# Nanobody mutations at a strand and helix of acylphosphatase

A cysteine sat in the middle of the site, on a β-strand of acylphosphatase from Drosophilinae flies. The nanobody (VHH) studied here was modeled against that strand, the loop after it and a neighboring helix. All structures were computed, and each verdict rested on a prediction about the interface rather than a measured affinity.

Target sequence: MGIPDIRQLVTLDFEVYGHVQGLNLTKDTRDRCTKAGITGWVKNSKAGTIVGKMQGPKEEVEKMVTWLSSEGSPGCQIDRCELRNQGNLSRLDYKDFAIRF

Starting binder: QWQLVESGGGLVQAGGSLRLSCTASGRGFENYFMGWYRQTAGNEREWVAFIFPSGKANYADSVKGRFTISRDNAKNTVYLQMNSLKPEDTAVYYCARIYGVSRRGPPASYWGQGTPVTVSS

Here is the predicted structure of the unmutated complex.
Amino acid sequence: MGIPDIRQLVTLDFEVYGHVQGLNLTKDTRDRCTKAGITGWVKNSKAGTIVGKMQGPKEEVEKMVTWLSSEGSPGCQIDRCELRNQGNLSRLDYKDFAIRF
Amino acid sequence: QWQLVESGGGLVQAGGSLRLSCTASGRGFENYFMGWYRQTAGNEREWVAFIFPSGKANYADSVKGRFTISRDNAKNTVYLQMNSLKPEDTAVYYCARIYGVSRRGPPASYWGQGTPVTVSS
């Protein structure tokens, strides 16, 4: 974070529908986002979905959306990944990617 | 509010080509996934293609290799180049802002009025 990233940074909120809880999806999302330089958070929702926010390089966030929409963690049956509040950023709002409760 | 206007549809013989355009009036076009869908009489709309803000494209199996989606963020416009058209491609084509991705095609909102395409044999 001390050296400016020349790639365009983006933000979005996401919600993953399907059989998606209790299958390590939040852990795998955190691990993948951390490796990709994506910050934000993910949690299980009361509605049975996985919800969160991703901020990071545009192409890396798009790779995460693809994975959350089709594959996910082993055992997940993903119906869809909905996106909201998509936008550009000049700087990240989070220092890491965390699982919330 | 977003509004979407499709154009470029028409009558074409099988094997021919058409280029569809969709112009958006709305803020933040460059940040949204955009897509094309089509609908035949008596059926639900089916997904055709979508394009990421980065310009990366995704296609339904039925159109891969024949259709190309592209975007011009400076003009708030998304395109669908349709080549090697078949009678089965006859439909009303709709542009939409996409608010998600799924295996059965992305969910979409802010639909245009559609542009009809007829492919004659």
């Amino acid at each position: 974070m001390g050296i400016p990233d020349i790639r365009q940074l983006v933000t979005l909120d996401f919600e993953v529908y399907g059989h998606v809880q209790g299958l390590n999806l939040t852990k795998d999302t955190r691990d993948r986002c951390t490796k990709a330089g994506i910050t934000g958070w993910v949690k299980n929702s009361k509605a049975g979905t996985i919800v969160g926010k991703m901020q990071g390089p545009k192409e890396e966030v798009e790779k995460m959306v693809t994975w959350l929409s089709s594959e996910g963690s082993p055992g997940c049956q993903i119906d869809r990944c909905e996106l909201r509040n998509q936008g550009n950023l000049s700087r990240l709002d989070y220092k890491d990617f965390a699982i919330r409760f | 509010q977003w509004q979407l206007v499709e154009s470029g549809g028409g009558l074409v013989q099988a094997g021919g080509s058409l280029r569809l355009s969709c112009t958006a009036s709305g803020r933040g076009f460059e940040n949204y996934f955009m897509g094309w869908y089509r609908q035949t009489a008596g059926n639900e709309r089916e997904w055709v293609a979508f394009i990421f803000p980065s310009g990366k494209a995704n296609y339904a199996d039925s159109v891969k290799g024949r259709f190309t989606i592209s975007r011009d963020n400076a003009k708030n416009t998304v395109y669908l180049q349709m080549n090697s058209l078949k009678p089965e491609d006859t439909a009303v084509y709709y542009c939409a802002r996409i608010y998600g991705v799924s295996r059965r095609g992305p969910p979409a909102s802010y639909w245009g009025q559609g542009t009809p395409v007829t492919v004659s044999s």

Residues were numbered sequentially along each chain, without an antibody numbering scheme. In the starting model, the binder's CDR3 ran along the strand, with Tyr99 and Val101 making backbone hydrogen bonds to target Leu83 and Cys81, respectively. In CDR2, Phe52, Pro53 and Ser54 faced the helix around target Lys58 and Glu62. In CDR1, Asn31 and Tyr32 met the loop at target Gln86.

Every mutation was made in the template, meaning the best binder design up to that point, and judged against it.

## CDR3 along the strand

Predicted binding verdict, S102L in the binder: worsened. Ser102 had rested against target Arg80, whereas the leucine mutant could not be placed reliably on the target, so its contacts were unknown. A larger, branched side chain may have been hard to accommodate beside the arginine. The template kept Ser102.

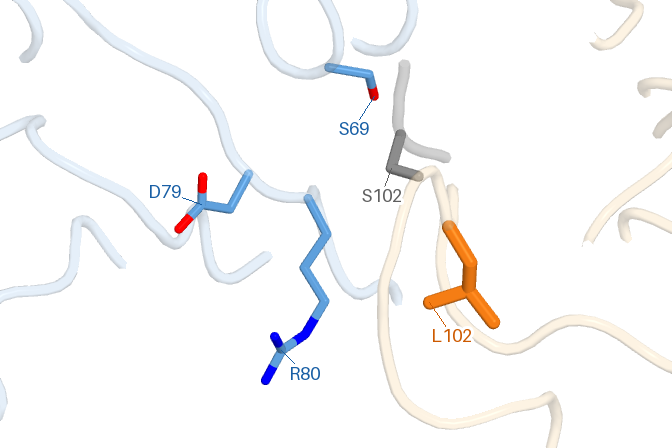
S102L, with the old side chain in gray, the new one in orange, and target Ser69, Asp79 and Arg80 in blue. The close-ups each come from a single predicted structure, whose polar contacts are dashed; some don't hold up in repeat predictions, and the text doesn't count them.

V101I was predicted to be highly favorable for binding. Like the valine, Ile101 lay against target Ser69 and shared a backbone hydrogen bond with target Cys81, so no new partner accounted for the gain. Isoleucine retains the β-branching that suits an extended backbone, and its extra carbon plausibly filled the space between helix and strand more fully. This mutant became the template.

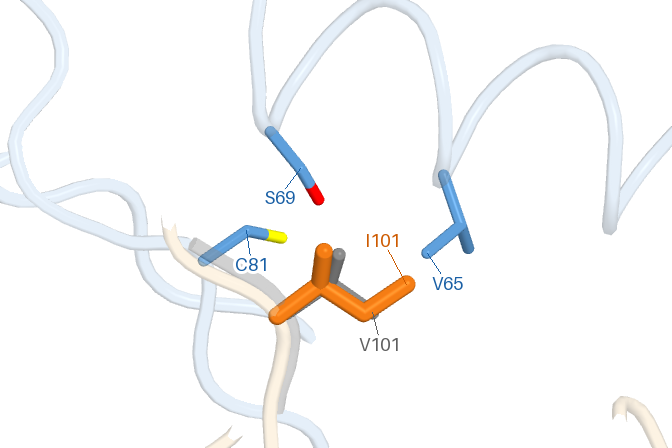
V101I beside target Val65, Ser69 and Cys81.

## CDR1 and CDR2 at the helix and loop

The next mutant carried F33I, and the computed verdict was strongly stabilizing for binding. Phe33 had packed against target Val65 and Leu83, while Ile33 only grazed Leu83. Reduced contact did not itself explain an improvement, although the smaller side chain may have let the surrounding loops settle more comfortably. Ile33 joined Ile101 in the template.

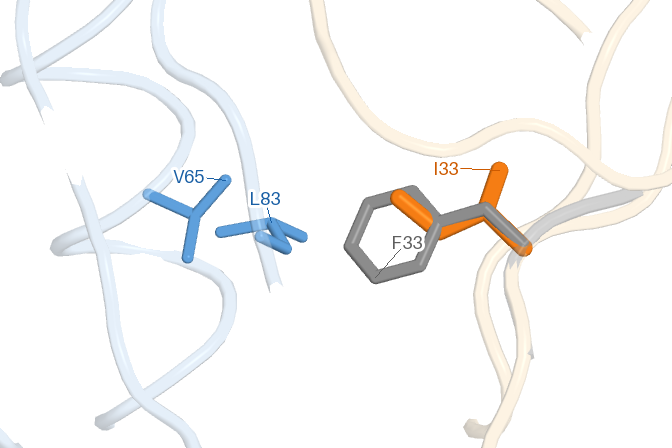
F33I with target Val65 and Leu83.

P53Y appeared to impair predicted binding severely. Pro53 had made only glancing contact with target Lys58 and Glu62. Tyrosine pressed against both, but the binder's neighboring Ser54 lost its packing against Lys58. The bulky ring, or the loss of proline's backbone constraint, may have distorted CDR2. Pro53 was retained.

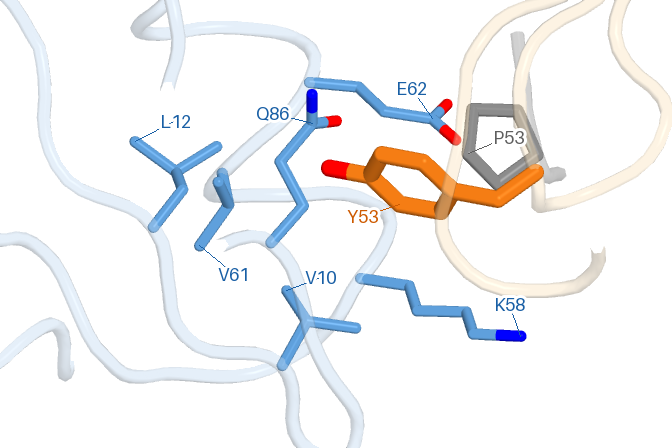
P53Y among target residues including Lys58, Val61 and Glu62.

When N31R was modeled, the complex with the target was essentially unaffected. Asn31 had lain against target Gln86 and Gly87 and formed a hydrogen bond with target Asn88. Arginine kept only the Gln86 contact, which suggested that the others contributed little or were easily compensated. The template remained as it was.

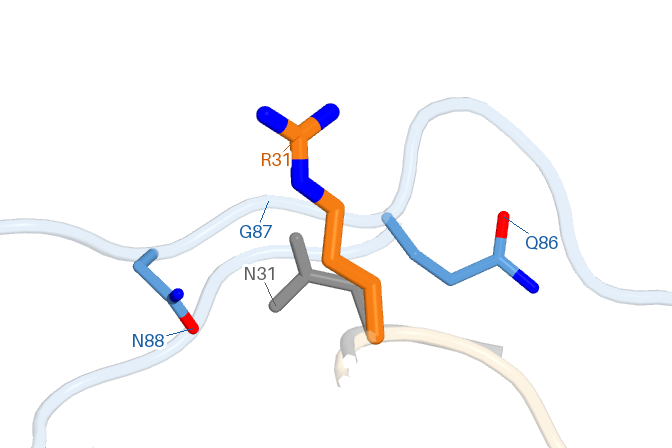
N31R next to target Gln86, Gly87 and Asn88.

## The strand and its adjoining loop

For I101H, the predicted call was sharply reduced binding. Histidine preserved both the contact with target Ser69 and the backbone hydrogen bond to target Cys81, leaving the loss unexplained by contacts alone. A flat, polar ring probably fitted this spot less well than a branched hydrocarbon, and it would cost more to remove from water. Ile101 stayed.

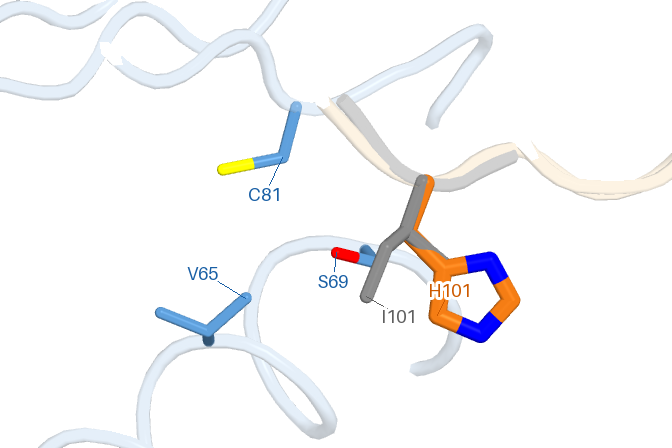
I101H with target Val65, Ser69 and Cys81.

Predicted binding verdict, P107L in the binder: improved. Pro107 had made no consistent contact with the target, but leucine reached target Arg80. The binder's Arg103 also gained a backbone-to-backbone hydrogen bond with target Asp79. Leucine can lie along the hydrocarbon part of an arginine, and removing proline may have freed CDR3 to pair further along the strand. The mutant could not distinguish these effects. Leu107 was carried into the template.

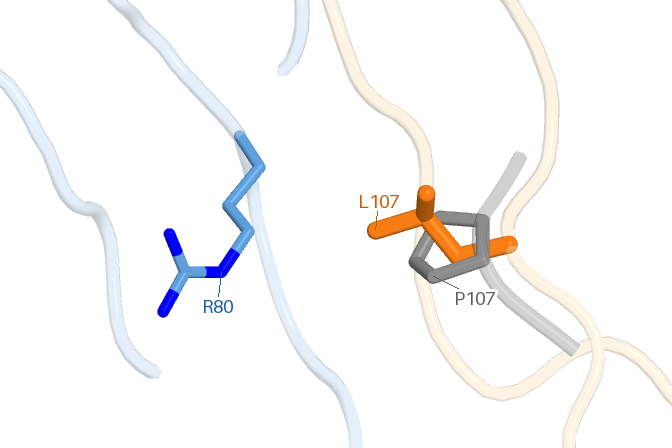
P107L beside target Arg80.

N31F was predicted to be neutral for binding. Phenylalanine lay across target Gln86, Gly87 and Asn88, without the hydrogen bond that asparagine had made to Asn88. Added packing may have offset the lost bond, or the position may simply have mattered little, as the arginine mutant had suggested. The template kept Asn31.

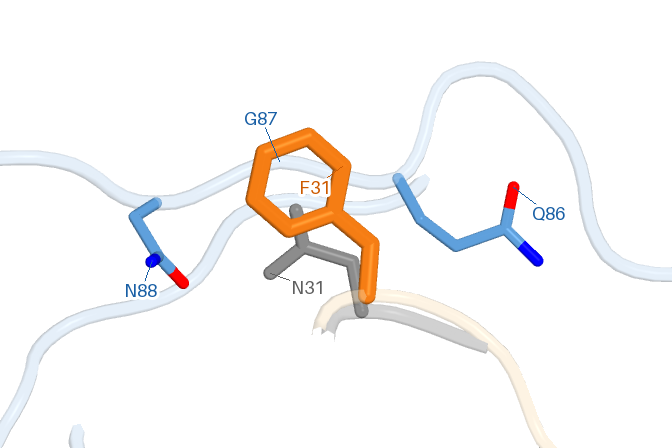
N31F alongside target Gln86, Gly87 and Asn88.

The next change was I101Q, with a computed verdict of strongly destabilizing for binding. The binder moved on the target: Gln101 made its backbone hydrogen bond with target Leu83 instead of Cys81, and the contact with target Ser69 disappeared. Binder Arg103 also lost its salt bridge to target Asp79. Taken with the valine and histidine results, this suggested that a sufficiently large aliphatic side chain anchored CDR3 best. The mutation was dropped.

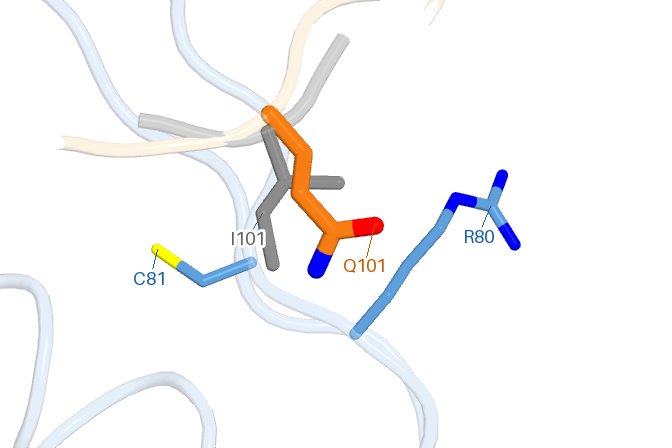
I101Q with target Arg80 and Cys81, the template binder superimposed on the mutant's pose.

S102A appeared to have no appreciable effect on predicted binding. Alanine rested against target Arg80 just as serine had, so the hydroxyl seemed dispensable. Since leucine had fared worse in the starting design, small size looked more important than polarity here. Ser102 remained in the template.

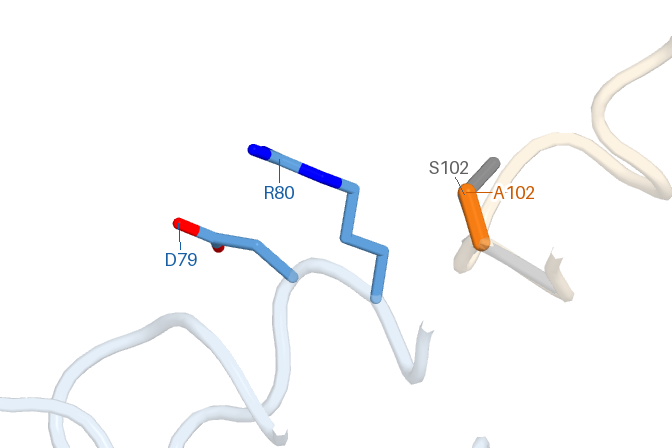
S102A near target Asp79 and Arg80.

When N31L was modeled, the complex was about as stable as before. Leucine maintained the packing against target Gln86 and Gly87 but could not reproduce the hydrogen bond to target Asn88. Charged, aromatic and aliphatic replacements had now all roughly matched asparagine, as might be expected at a permissive rim of an interface. Asn31 was left in place.

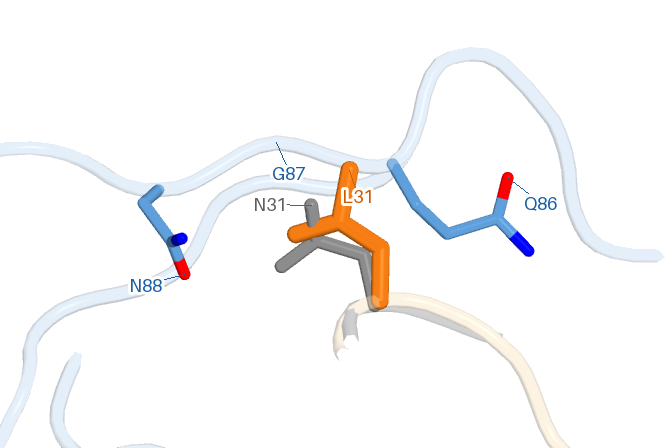
N31L with target Gln86, Gly87 and Asn88.

For Y99F, the predicted call was no real change in binding. Phenylalanine kept the tyrosine's packing against target Glu82 and its backbone hydrogen bond with target Leu83. The mutation removed only the ring hydroxyl, which neither interaction seemed to need. Whether the ring itself was required went untested. The template retained Tyr99.

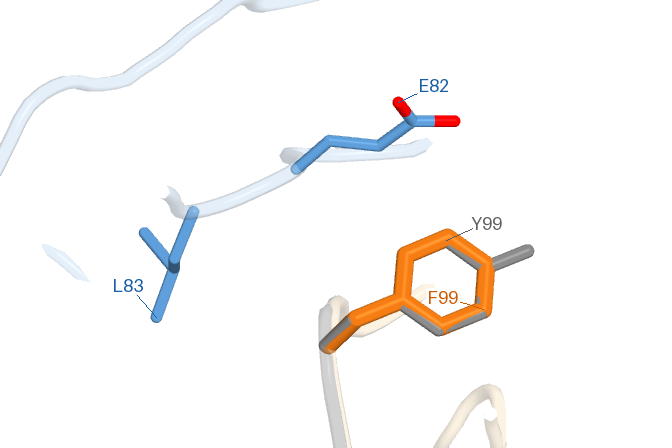
Y99F beside target Glu82 and Leu83.

## CDR2 against the helix

Predicted binding verdict, S54E in the binder: worsened. Ser54 had touched target Lys58 and hydrogen-bonded to target Glu62 through both backbone and hydroxyl. Glutamate kept the Lys58 contact and the backbone bond, but replaced the hydroxyl with a negative charge close to Glu62.

Elsewhere, binder Glu30 gained hydrogen bonds to target Lys58 and Asn88, and binder Pro53 came to rest against Glu62. These additions apparently did not make up for the repulsion and the missing side-chain bond, and Ser54 stayed.

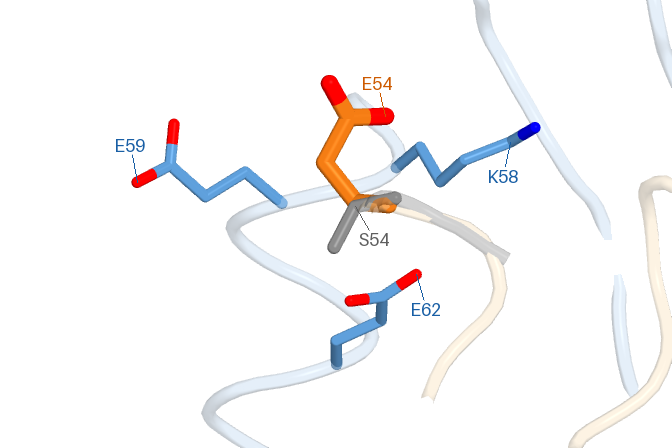
S54E with target Lys58, Glu59 and Glu62.

P53N was predicted to be unfavorable for binding. In this template Pro53 sat against target Lys58, whereas asparagine only brushed target Val10, Lys58 and Glu62. A modest polar residue and a large aromatic one had now both fallen short, which pointed to a role for proline's compact ring or its restricted backbone. The mutation was not kept.

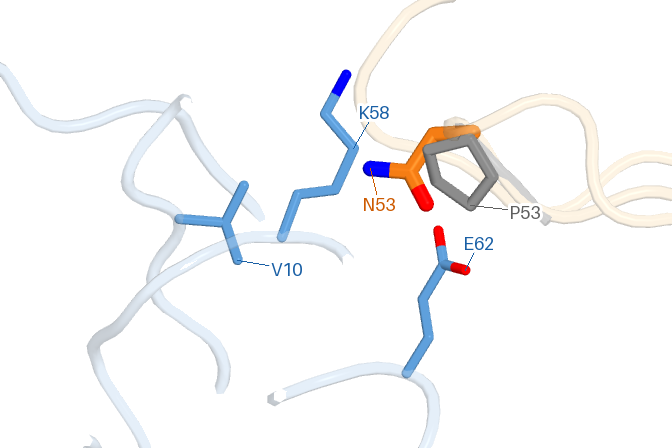
P53N near target Val10, Lys58 and Glu62.

The next mutant carried F52R, and the computed verdict was strongly destabilizing for binding. Phe52 had lain against target Glu62. A positive charge might seem a natural partner for that glutamate, yet the mutant yielded no dependable binding geometry from which to read contacts. The phenyl ring may have been covering the glutamate's methylene groups, a role poorly suited to a flexible, charged side chain. Phe52 was retained.

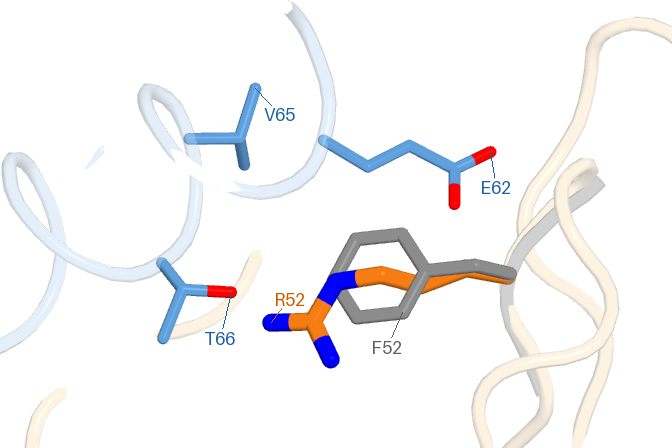
F52R laid onto the template's pose, with target Glu62, Val65 and Thr66.

F52K appeared to impair predicted binding greatly. With lysine replacing the ring that had met target Glu62, the binder's placement was again too uncertain to interpret. The agreement between lysine and arginine suggested that opposite charge was no substitute for a broad nonpolar surface here. The template was unchanged.

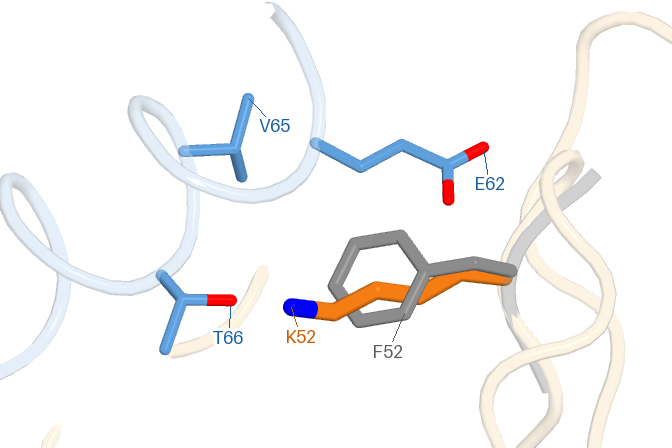
F52K superimposed on the template's pose, beside target Glu62, Val65 and Thr66.

When F52H was modeled, the complex with the target was heavily destabilized. The binder changed position, leaving His52 away from target Glu62 and in faint contact with target Ser69 and Ser70. Binder Arg103 lost both its backbone hydrogen bond and its salt bridge to target Asp79. A smaller, polar aromatic ring seemed insufficient, so phenylalanine's hydrophobic face probably helped to seat the whole binder. Phe52 stayed.

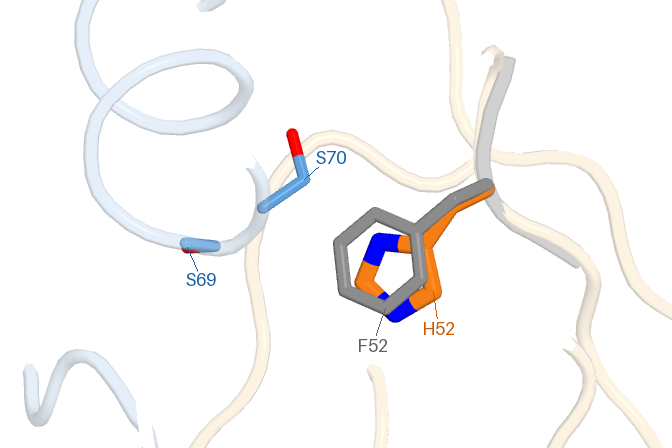
F52H with target Ser69 and Ser70, the template binder laid onto the mutant's pose.

For P53Y, repeated on the template that now held Leu107, the predicted call was sharply reduced binding. Proline had packed against target Lys58, and tyrosine contacted both Lys58 and Glu62. As before, wider contact came with a much poorer result, consistent with a loop that depended on proline's shape and had little room for bulk. Pro53 was kept.

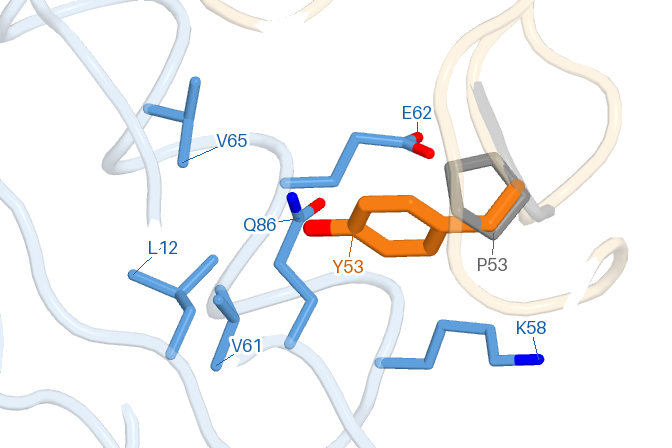
P53Y among target residues including Lys58, Val61, Glu62 and Val65.

## The whole interface

The best design overall was F33I+V101I+P107L. It was predicted to bind far better than the starting design, and its interface was modeled with confidence.

Final binder: QWQLVESGGGLVQAGGSLRLSCTASGRGFENYIMGWYRQTAGNEREWVAFIFPSGKANYADSVKGRFTISRDNAKNTVYLQMNSLKPEDTAVYYCARIYGISRRGPLASYWGQGTPVTVSS

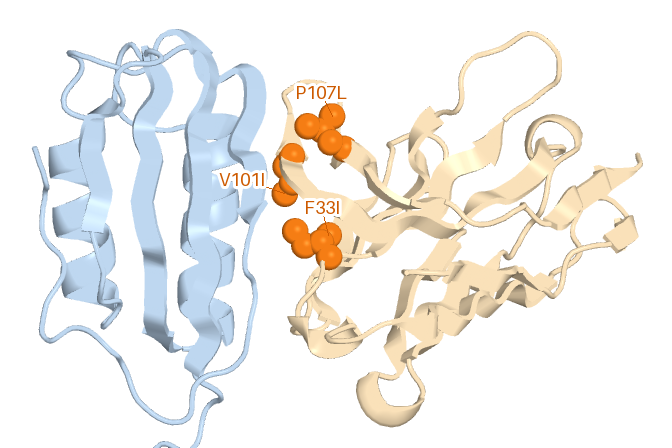
The final complex, with the target in pale blue, the binder in pale orange, and the side chains changed by F33I+V101I+P107L as orange spheres.

Along the target's strand, the predictions favored a CDR3 that paired backbone to backbone, with binder Tyr99, Ile101 and Arg103 meeting target Leu83, Cys81 and Asp79, and Arg103 adding a salt bridge to Asp79. Side chains mattered even when that pairing was preserved. Binder position 101 did best with isoleucine, well ahead of smaller valine or polar histidine and glutamine. Beside target Arg80, the models preferred a small residue at binder position 102 and leucine over proline at 107. Tyrosine and phenylalanine served about equally at 99.

At the helix, they favored the binder's hydrophobic Phe52, compact Pro53 and hydrogen-bonding Ser54 around target Lys58 and Glu62. In CDR1, isoleucine was much preferred to phenylalanine at position 33, while position 31 accepted every replacement tried.

The binder substitutions that the predictions argued against were basic or polar residues at 52, tyrosine or asparagine at 53, a negative charge at 54, polar side chains at 101 and a residue as bulky as leucine at 102.